Client: How does a nanobody grip a surface where charged glutamates and lysines lie among greasy and aromatic side chains? That is the problem at this site on a Nudix hydrolase domain-containing protein from Pseudomonadota.

The target sequence is: MTAIKTKALCIFRYQDKVLLSQGYDPSTDETYFRPIGGGIEFGETSRQAVEREVFEEIDQQMTDAKLLCVLENLFSFDGQPGHEIVFVYEAKFMDETLYKQPEIQGRESTGLSYIARWLSEEQITLKQYPVYPKGIEYWLFK

The starting nanobody is: QVQLVESGGGLVQPGRSLRLSCAASGYPLSLYSSAWYRQAPGKQRELVASISRKGGTLYADSVKGRFTISRDNGKNTVYLQMNSLKPEDTAVYYCNVALRIYWGQGTQVTVSS

Predicted starting complex, target first:
């Protein structure tokens, strides 16, 4: 794969926790975490993409979206190299009941289901959970 | 760029103690979590102990009660006190900072009767 992809991800915060989707990389036998989001489609801004992805995947609207940073992500997943330019947002859920749900069901456009979980900095750092993209950990907890 | 230098490894008899040090430069350790990992020959690198920015700690079951991770922000150094060492603790020990981003070169610990 030689194509550079563009992604938009959103950090949702509540108290000392952030919402991260849980994934699994079979090539490393690792469970990993990342903020919710997905690919930027032709004709979209990164803000439009992240708003669309959150709605499509967990059926939620966001407010107060703010661009935090842009990350260059060079990685390997399932034995394949990847290269992404990642726009990282923070925002709030319009529906505040989400903050009381310890797990939130999501579905990628492929139909693959996932669970997003509220995780504290303490949980992530003590358990040494892999978080992606690299560099995101500087932005997860202010 | 953070640079990490481990020291304190060596050859010791079972039941003895060692203290590993990981001196950091470039950025204050107070801004990051730190951890010690180890890798025995032919095995995957495994987490030994971690310390959060707030000072919380976590230990692998195999070292709990014997090893203590600590951090001295004034010296910008993270430590691993290893007591009651066993042959199965033999490995290269690696210092990690910032959730697997920055790694030291490793220091060998050998516990041999």
């Amino acid at each position: 794969m030689t194509a550079i992809k563009t992604k938009a991800l959103c950090i949702f915060r509540y108290q000392d926790k952030v919402l991260l989707s849980q994934g699994y990389d079979p090539s490393t036998d690792e469970t990993y975490f990342r903020p919710i989001g997905g690919g930027i489609e032709f004709g979209e801004t990164s803000r439009q993409a992240v708003e669309r992805e959150v709605f499509e995947e967990i059926d939620q609207q966001m407010t107060d979206a703010k661009l935090l940073c842009v990350l260059e992500n060079l990685f390997s997943f399932d034995g394949q190299p990847g290269h992404e330019i990642v726009f990282v947002y923070e925002a709030k859920f319009m529906d505040e009941t989400l903050y009381k749900q310890p797990e939130i069901q999501g579905r990628e456009s492929t139909g693959l289901s996932y669970i997003a979980r509220w995780l504290s900095e303490e949980q992530i750092t003590l358990k040494q959970y892999p978080v992606y993209p690299k560099g995101i950990e500087y932005w997860l907890f202010k | 760029q953070v640079q990490l230098v481990e020291s304190g490894g060596g050859l010791v008899q079972p039941g003895r103690s060692l203290r590993l040090s990981c001196a950091a430069s470039g950025y204050p350790l107070s801004l990051y979590s730190s951890a010690w990992y180890r890798q025995a020959p032919g095995k995957q690198r495994e987490l030994v102990a971690s310390i959060s920015r707030k000072g919380g700690t976590l230990y692998a079951d195999s070292v709990k009660g014997r090893f203590t991770i600590s951090r001295d922000n004034g010296k910008n150094t993270v430590y691993l006190q290893m007591n009651s060492l066993k042959p199965e603790d033999t490995a290269v020990y690696y210092c990690n900072v910032a959730l697997r981003i920055y790694w030291g070169q490793g220091t060998q610990v050998t516990v041999s009767s």

Consultant: It has to cover the nonpolar patches while leaving polar groups with partners. The structures and binding effects here are model predictions, so experiments could tell a different story. Numbering runs sequentially along each chain, with no antibody scheme.

Client: The first mutant changes the binder's R to N at position 53, G to K at 56 and L to T at 99. How does it fare?

Consultant: Predicted affinity is lower. Originally R53 in CDR2 forms a salt bridge with target E121, G56 grazes target E122 and L126, and L99 in CDR3 rests against target I124, Q128 and E137. The mutant has no reliable pose, though lost charge pairing and nonpolar bulk are plausible causes.

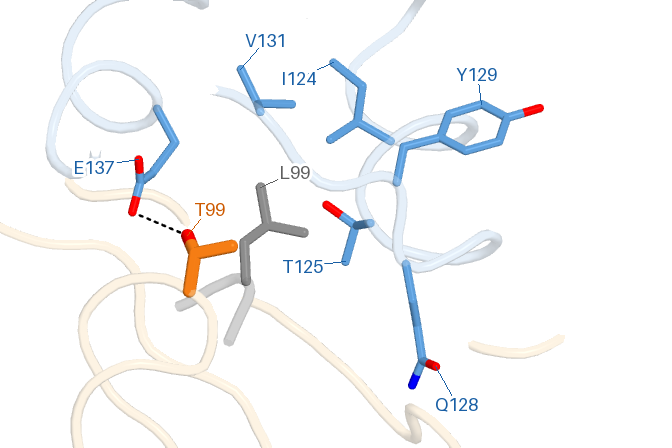
L to T at position 99 near target I124, Q128 and E137, with the old side chain gray, the new orange and the target blue. The close-ups each come from a single predicted structure, whose polar contacts are dashed; the text follows the consensus of the predictions, so the two can differ.

Client: What about R to K at position 53, N to D at 96 and A to H at 98?

Consultant: They are predicted to be tolerated, with no real gain. K53 keeps the bridge to target E121, D96 still just brushes target Q128, and H98 hydrogen-bonds to the target's E137 backbone. Binder R100 swaps its bridge to target E30 for hydrogen bonds, so gains and losses may cancel. The starting design remains the current lead.

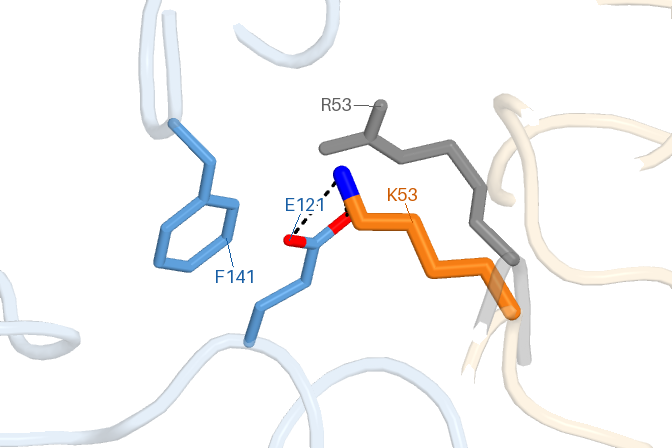
R to K at position 53, with target E121 and F141.

Client: And A to G at position 35?

Consultant: This is expected to be a much weaker binder. A35 in CDR1 touches target Q128, and the mutant cannot be placed confidently. Losing the methyl may remove packing or loosen the nanobody itself.

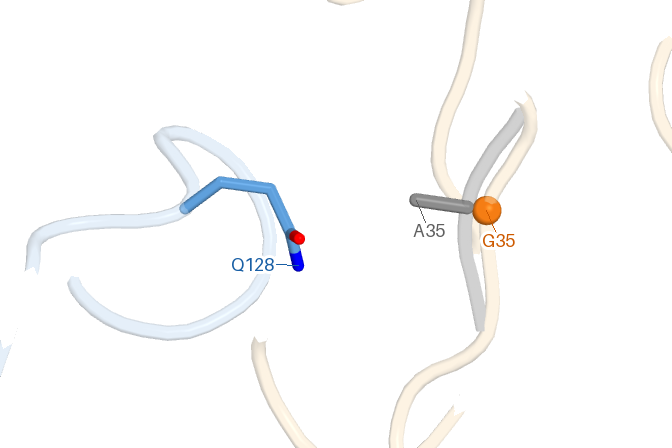
A to G at position 35, overlaid on the earlier pose beside target Q128.

Client: S to G at position 50?

Consultant: Predicted affinity is far lower. S50 in CDR2 lies against target L126 and hydrogen-bonds to its backbone. Glycine has no side chain for either job, which may be why no dependable pose emerges.

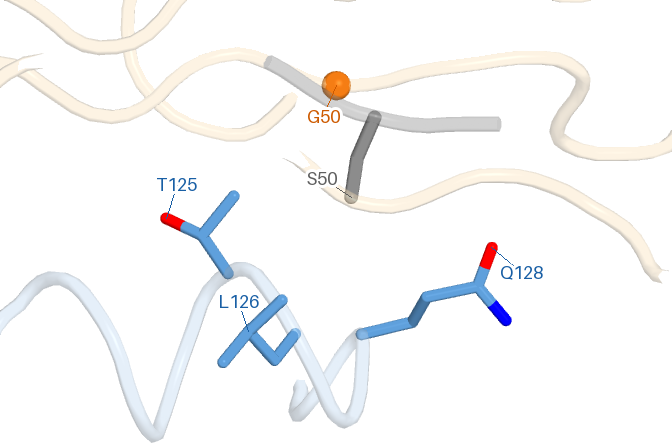
S to G at position 50, with target T125, L126 and Q128.

Client: S to K at position 52?

Consultant: That is predicted to be severely damaging. S52 hydrogen-bonds to target E122 and touches L126. Lysine could in principle pair with the glutamate, but may be too long here; the mutant's placement is too uncertain to tell.

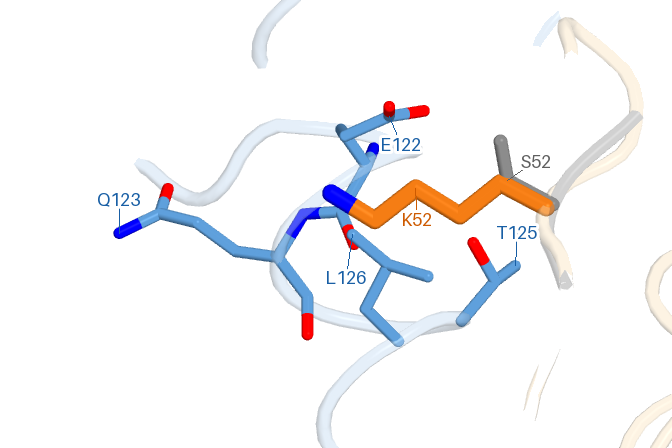
S to K at position 52, overlaid on the earlier pose near target E122 and L126.

Client: Suppose we combine R to N at position 53, G to K at 56 and L to A at 58.

Consultant: The mutant is expected to bind far more weakly, and lacks a convincing pose. Asparagine cannot keep the bridge to target E121, and alanine shortens a leucine that covers target L126 and K127. Their separate effects are unknown.

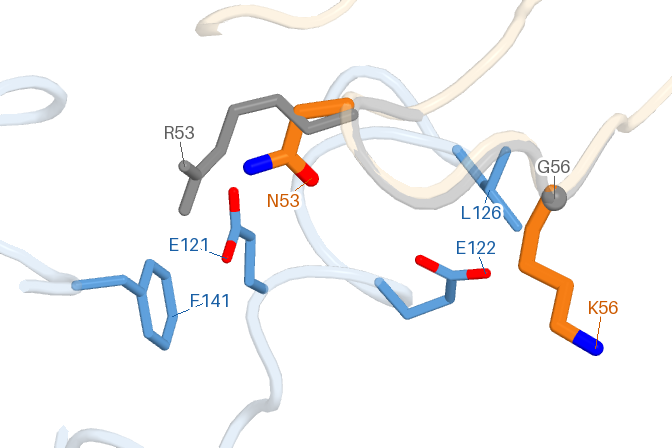
R to N at position 53 and G to K at 56, overlaid on the earlier pose near target E121, E122 and L126.

Client: S to T at position 52, R to H at 53 and G to L at 56?

Consultant: Predicted affinity falls sharply, with no trustworthy pose. Mostly neutral histidine is a poor substitute for arginine opposite target E121, and the other two mutations might crowd target E122 and L126.

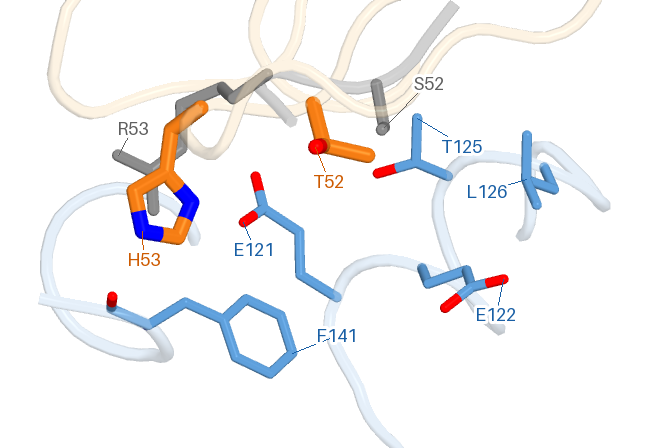
R to H at position 53 and S to T at 52, with target E121, E122 and L126.

Client: S to D at position 33, with S to T at 50?

Consultant: The pair is predicted to be highly damaging. These serines meet target T125 and L126, respectively. An acid near the target's glutamates, or branching at 50, could be responsible, but the new contacts are unresolved.

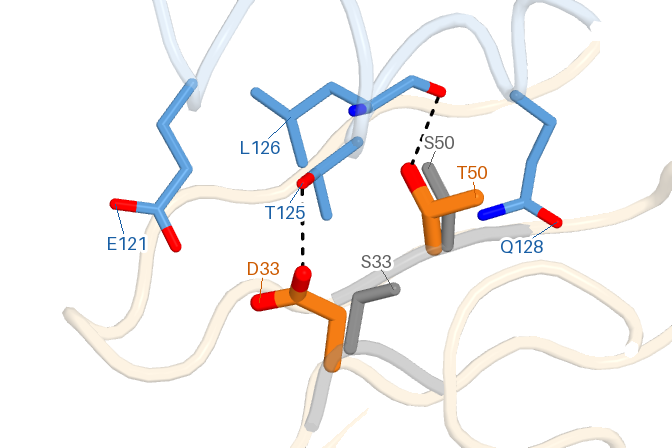
S to T at position 50 and S to D at 33, with target E121, T125 and L126.

Client: A to G at position 98?

Consultant: This is expected to be a stronger binder, and becomes the current lead. A98 only skims target E137 and Y138, and G98 skims E137. Binder R53 gains a hydrogen bond to the target's F141 backbone, while binder L58 and I101 lose some packing. Perhaps glycine lets CDR3 settle differently; its own contacts explain little.

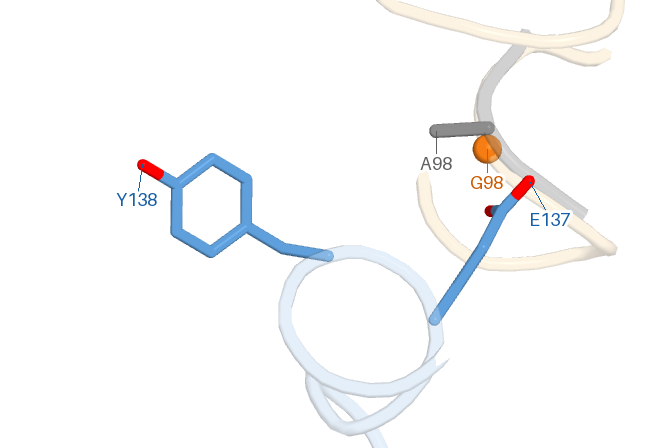
A to G at position 98, with target E137 and Y138.

Client: On that background, S to L at position 50?

Consultant: Predicted affinity is much lower, and the pose is unreliable. Serine touches target L126 and Q128, and leucine gives up its hydrogen bond to the L126 backbone, apparently without compensation in this setting.

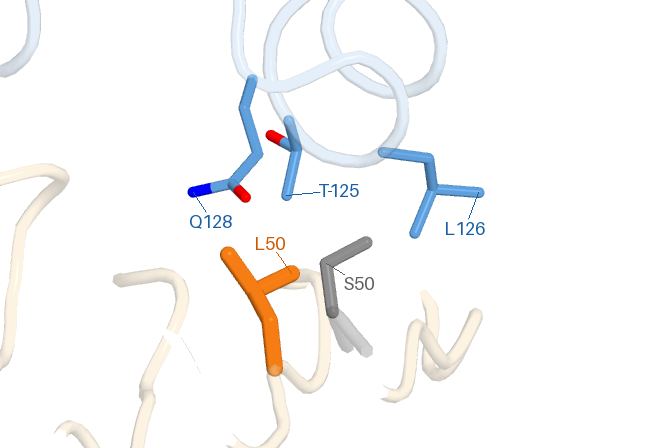
S to L at position 50, with target L126 and Q128.

Client: L to D at position 58 and R to Y at 100?

Consultant: Together they are predicted to be very damaging. L58 leans on target L126, while R100 bridges to target E30, hydrogen-bonds to the Q128 backbone and touches P130. Tyrosine cannot keep that charge pair, but with no credible pose the cause stays open.

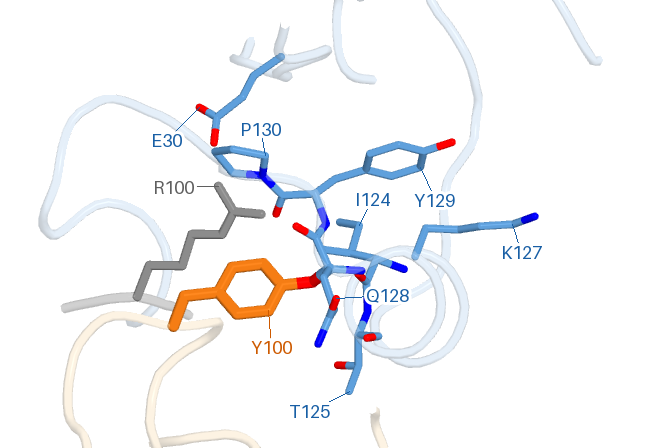
R to Y at position 100, with target E30, Q128 and P130.

Client: L to D at position 58 with I to S at 101?

Consultant: Predicted affinity is far higher, making this the current lead. D58 trades packing on target L126 for a salt bridge to K127. Where I101 hardly reaches target G135, S101 hydrogen-bonds to its backbone and touches K134, as binder Y102 now does. Both mutations find polar partners, so either or both may contribute.

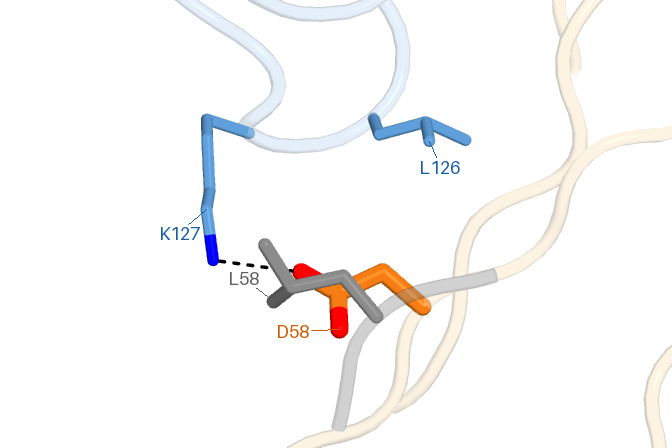
L to D at position 58, with target L126 and K127.

Client: L to G at position 31 and L to F at 99?

Consultant: This is expected to be a considerably weaker binder. G31 loses leucine's contact with target Y138. F99 keeps target I124, T125 and E137 but lets go of Q128 and V131. Binder S33 and R53 also lose hydrogen bonds to target E137 and F141, suggesting a wider shift.

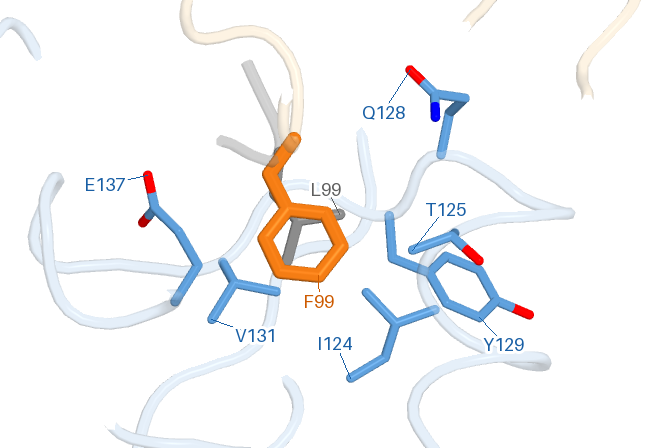
L to F at position 99, with target I124, Q128, V131 and E137.

Client: R to Y at position 100 alone?

Consultant: It is predicted to be strongly damaging, leaving no secure pose. Arginine bridges to target E30 and lies against P130, and this lead seems to depend on those contacts.

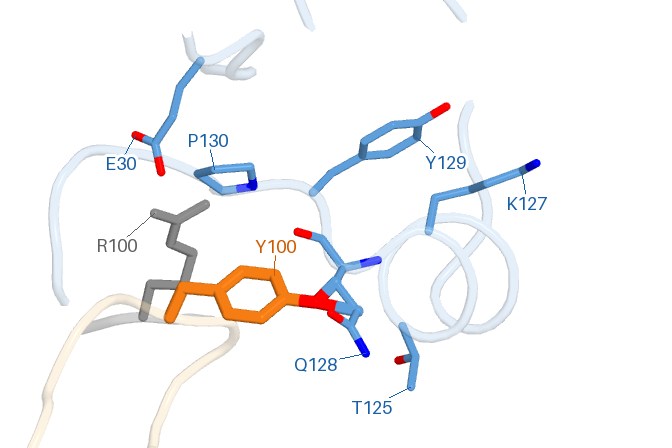
R to Y at position 100, with target E30, Y129 and P130.

Client: D to Y at position 58 and R to G at 100?

Consultant: Predicted affinity drops steeply. Y58 touches target L126 instead of bridging to K127, and G100 makes no lasting contact, abandoning target E30 and P130. Binder Y37 also releases target Q128. A new backbone hydrogen bond between binder L99 and target V131 apparently cannot compensate.

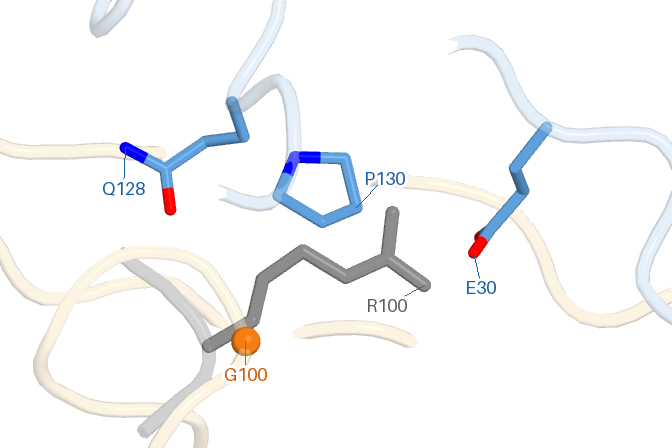
R to G at position 100, with target E30, Q128 and P130.

Client: S to L at position 50, G to I at 56 and R to Y at 100?

Consultant: This is expected to be a stronger binder, and is now the current lead. L50 exchanges serine's hydrogen bond for packing across target L126 and Q128. Y100 gives up target E30 and lies against Q128 and P130. I56 has no persistent contact. Binder L99 gains the backbone bond to target V131, while binder S52 releases target E122 and A35 leaves target Q128. The mutations at 50 and 100 each lowered predicted affinity alone, so the gain seems to depend on context, perhaps through joint repacking around target Q128.

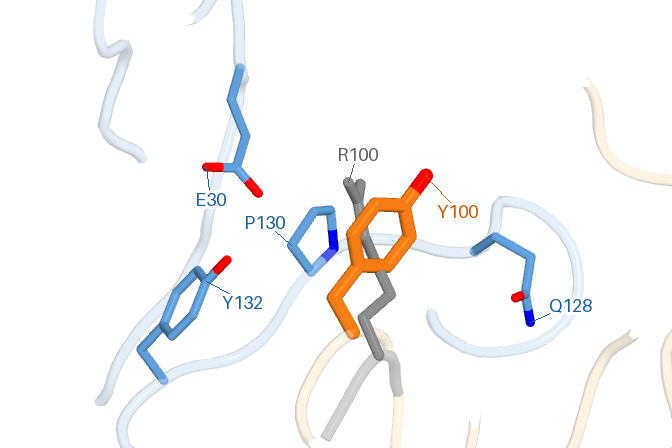
R to Y at position 100, with target E30, Q128, P130 and Y132.

Client: S to Y at position 33, G to N at 98 and Y to F at 102?

Consultant: The set is predicted to be badly damaging. S33 hydrogen-bonds to target E137, G98 grazes target V131 and E137, and Y102 covers target K134 and G135. Added bulk near E137 might interfere, though the mutant's pose is too doubtful to confirm it.

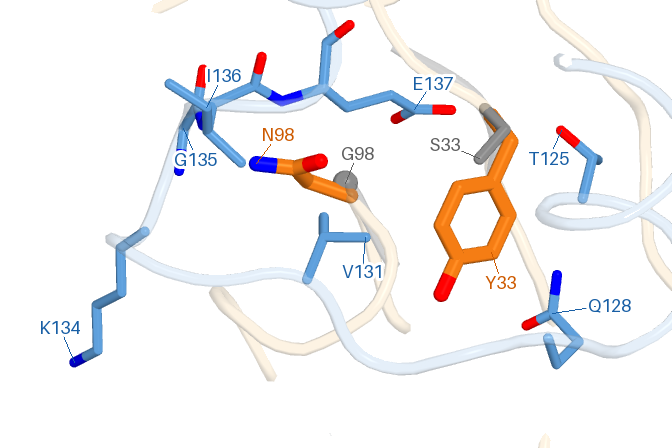
S to Y at position 33 and G to N at 98, overlaid on the earlier pose near target V131 and E137.

Client: L to I at position 50, R to K at 53 and L to I at 99?

Consultant: Predicted affinity is far lower, with no clear pose. Isoleucine branches closer to the backbone, possibly upsetting the leucines' fit around target Q128. Lysine may not match arginine's combined contacts with target E121, E137 and F141, although an earlier mutant tolerated it.

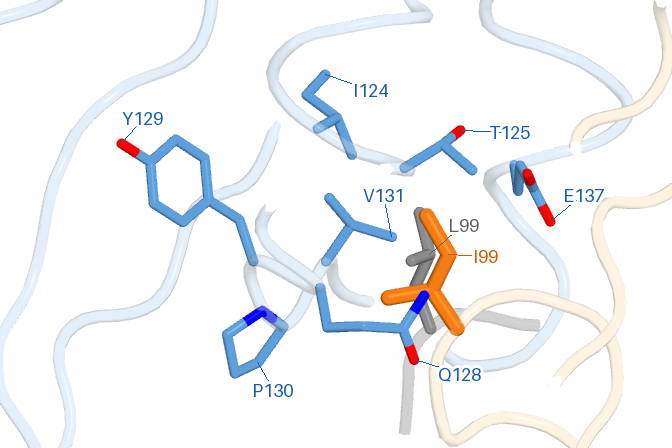
L to I at position 99, with target I124, Q128, V131 and E137.

Client: Which design comes out best overall?

Consultant: The one carrying L50, I56, D58, G98, Y100 and S101. Its modelled interface is confident, and its predicted affinity is far above the starting design's.

Its sequence is: QVQLVESGGGLVQPGRSLRLSCAASGYPLSLYSSAWYRQAPGKQRELVALISRKGITDYADSVKGRFTISRDNGKNTVYLQMNSLKPEDTAVYYCNVGLYSYWGQGTQVTVSS

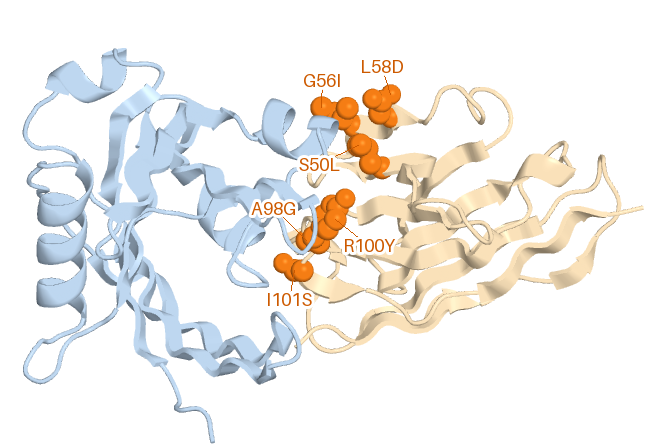
The final complex, with the target pale blue, the binder pale orange and side chains that differ from the start as orange spheres.

Client: So what does this target want from a binder?

Consultant: The predictions favor surrounding target Q128 with binder Y37, L47, L50, L99 and Y100, with L99 also reaching target I124 and V131. They favor a positive side chain at 53, preferably arginine, for target E121, and small polar serines at 33 and 101 for target E137 and G135. Binder L31, Y32 and Y102 add packing on target Y138, G135 and K134. Glycine suits 98. Aspartate at 58 arrives in a favorable pair, though its bridge to target K127 is not among the final contacts.

The predictions discourage glycine at 35 or 50 and lysine at 52. Mutants that neutralize 53 or replace S33 or L99 also fare poorly, though always alongside other mutations. Avoid introducing L50 or Y100 alone: they are favored only together, in a mutant that also carries I56.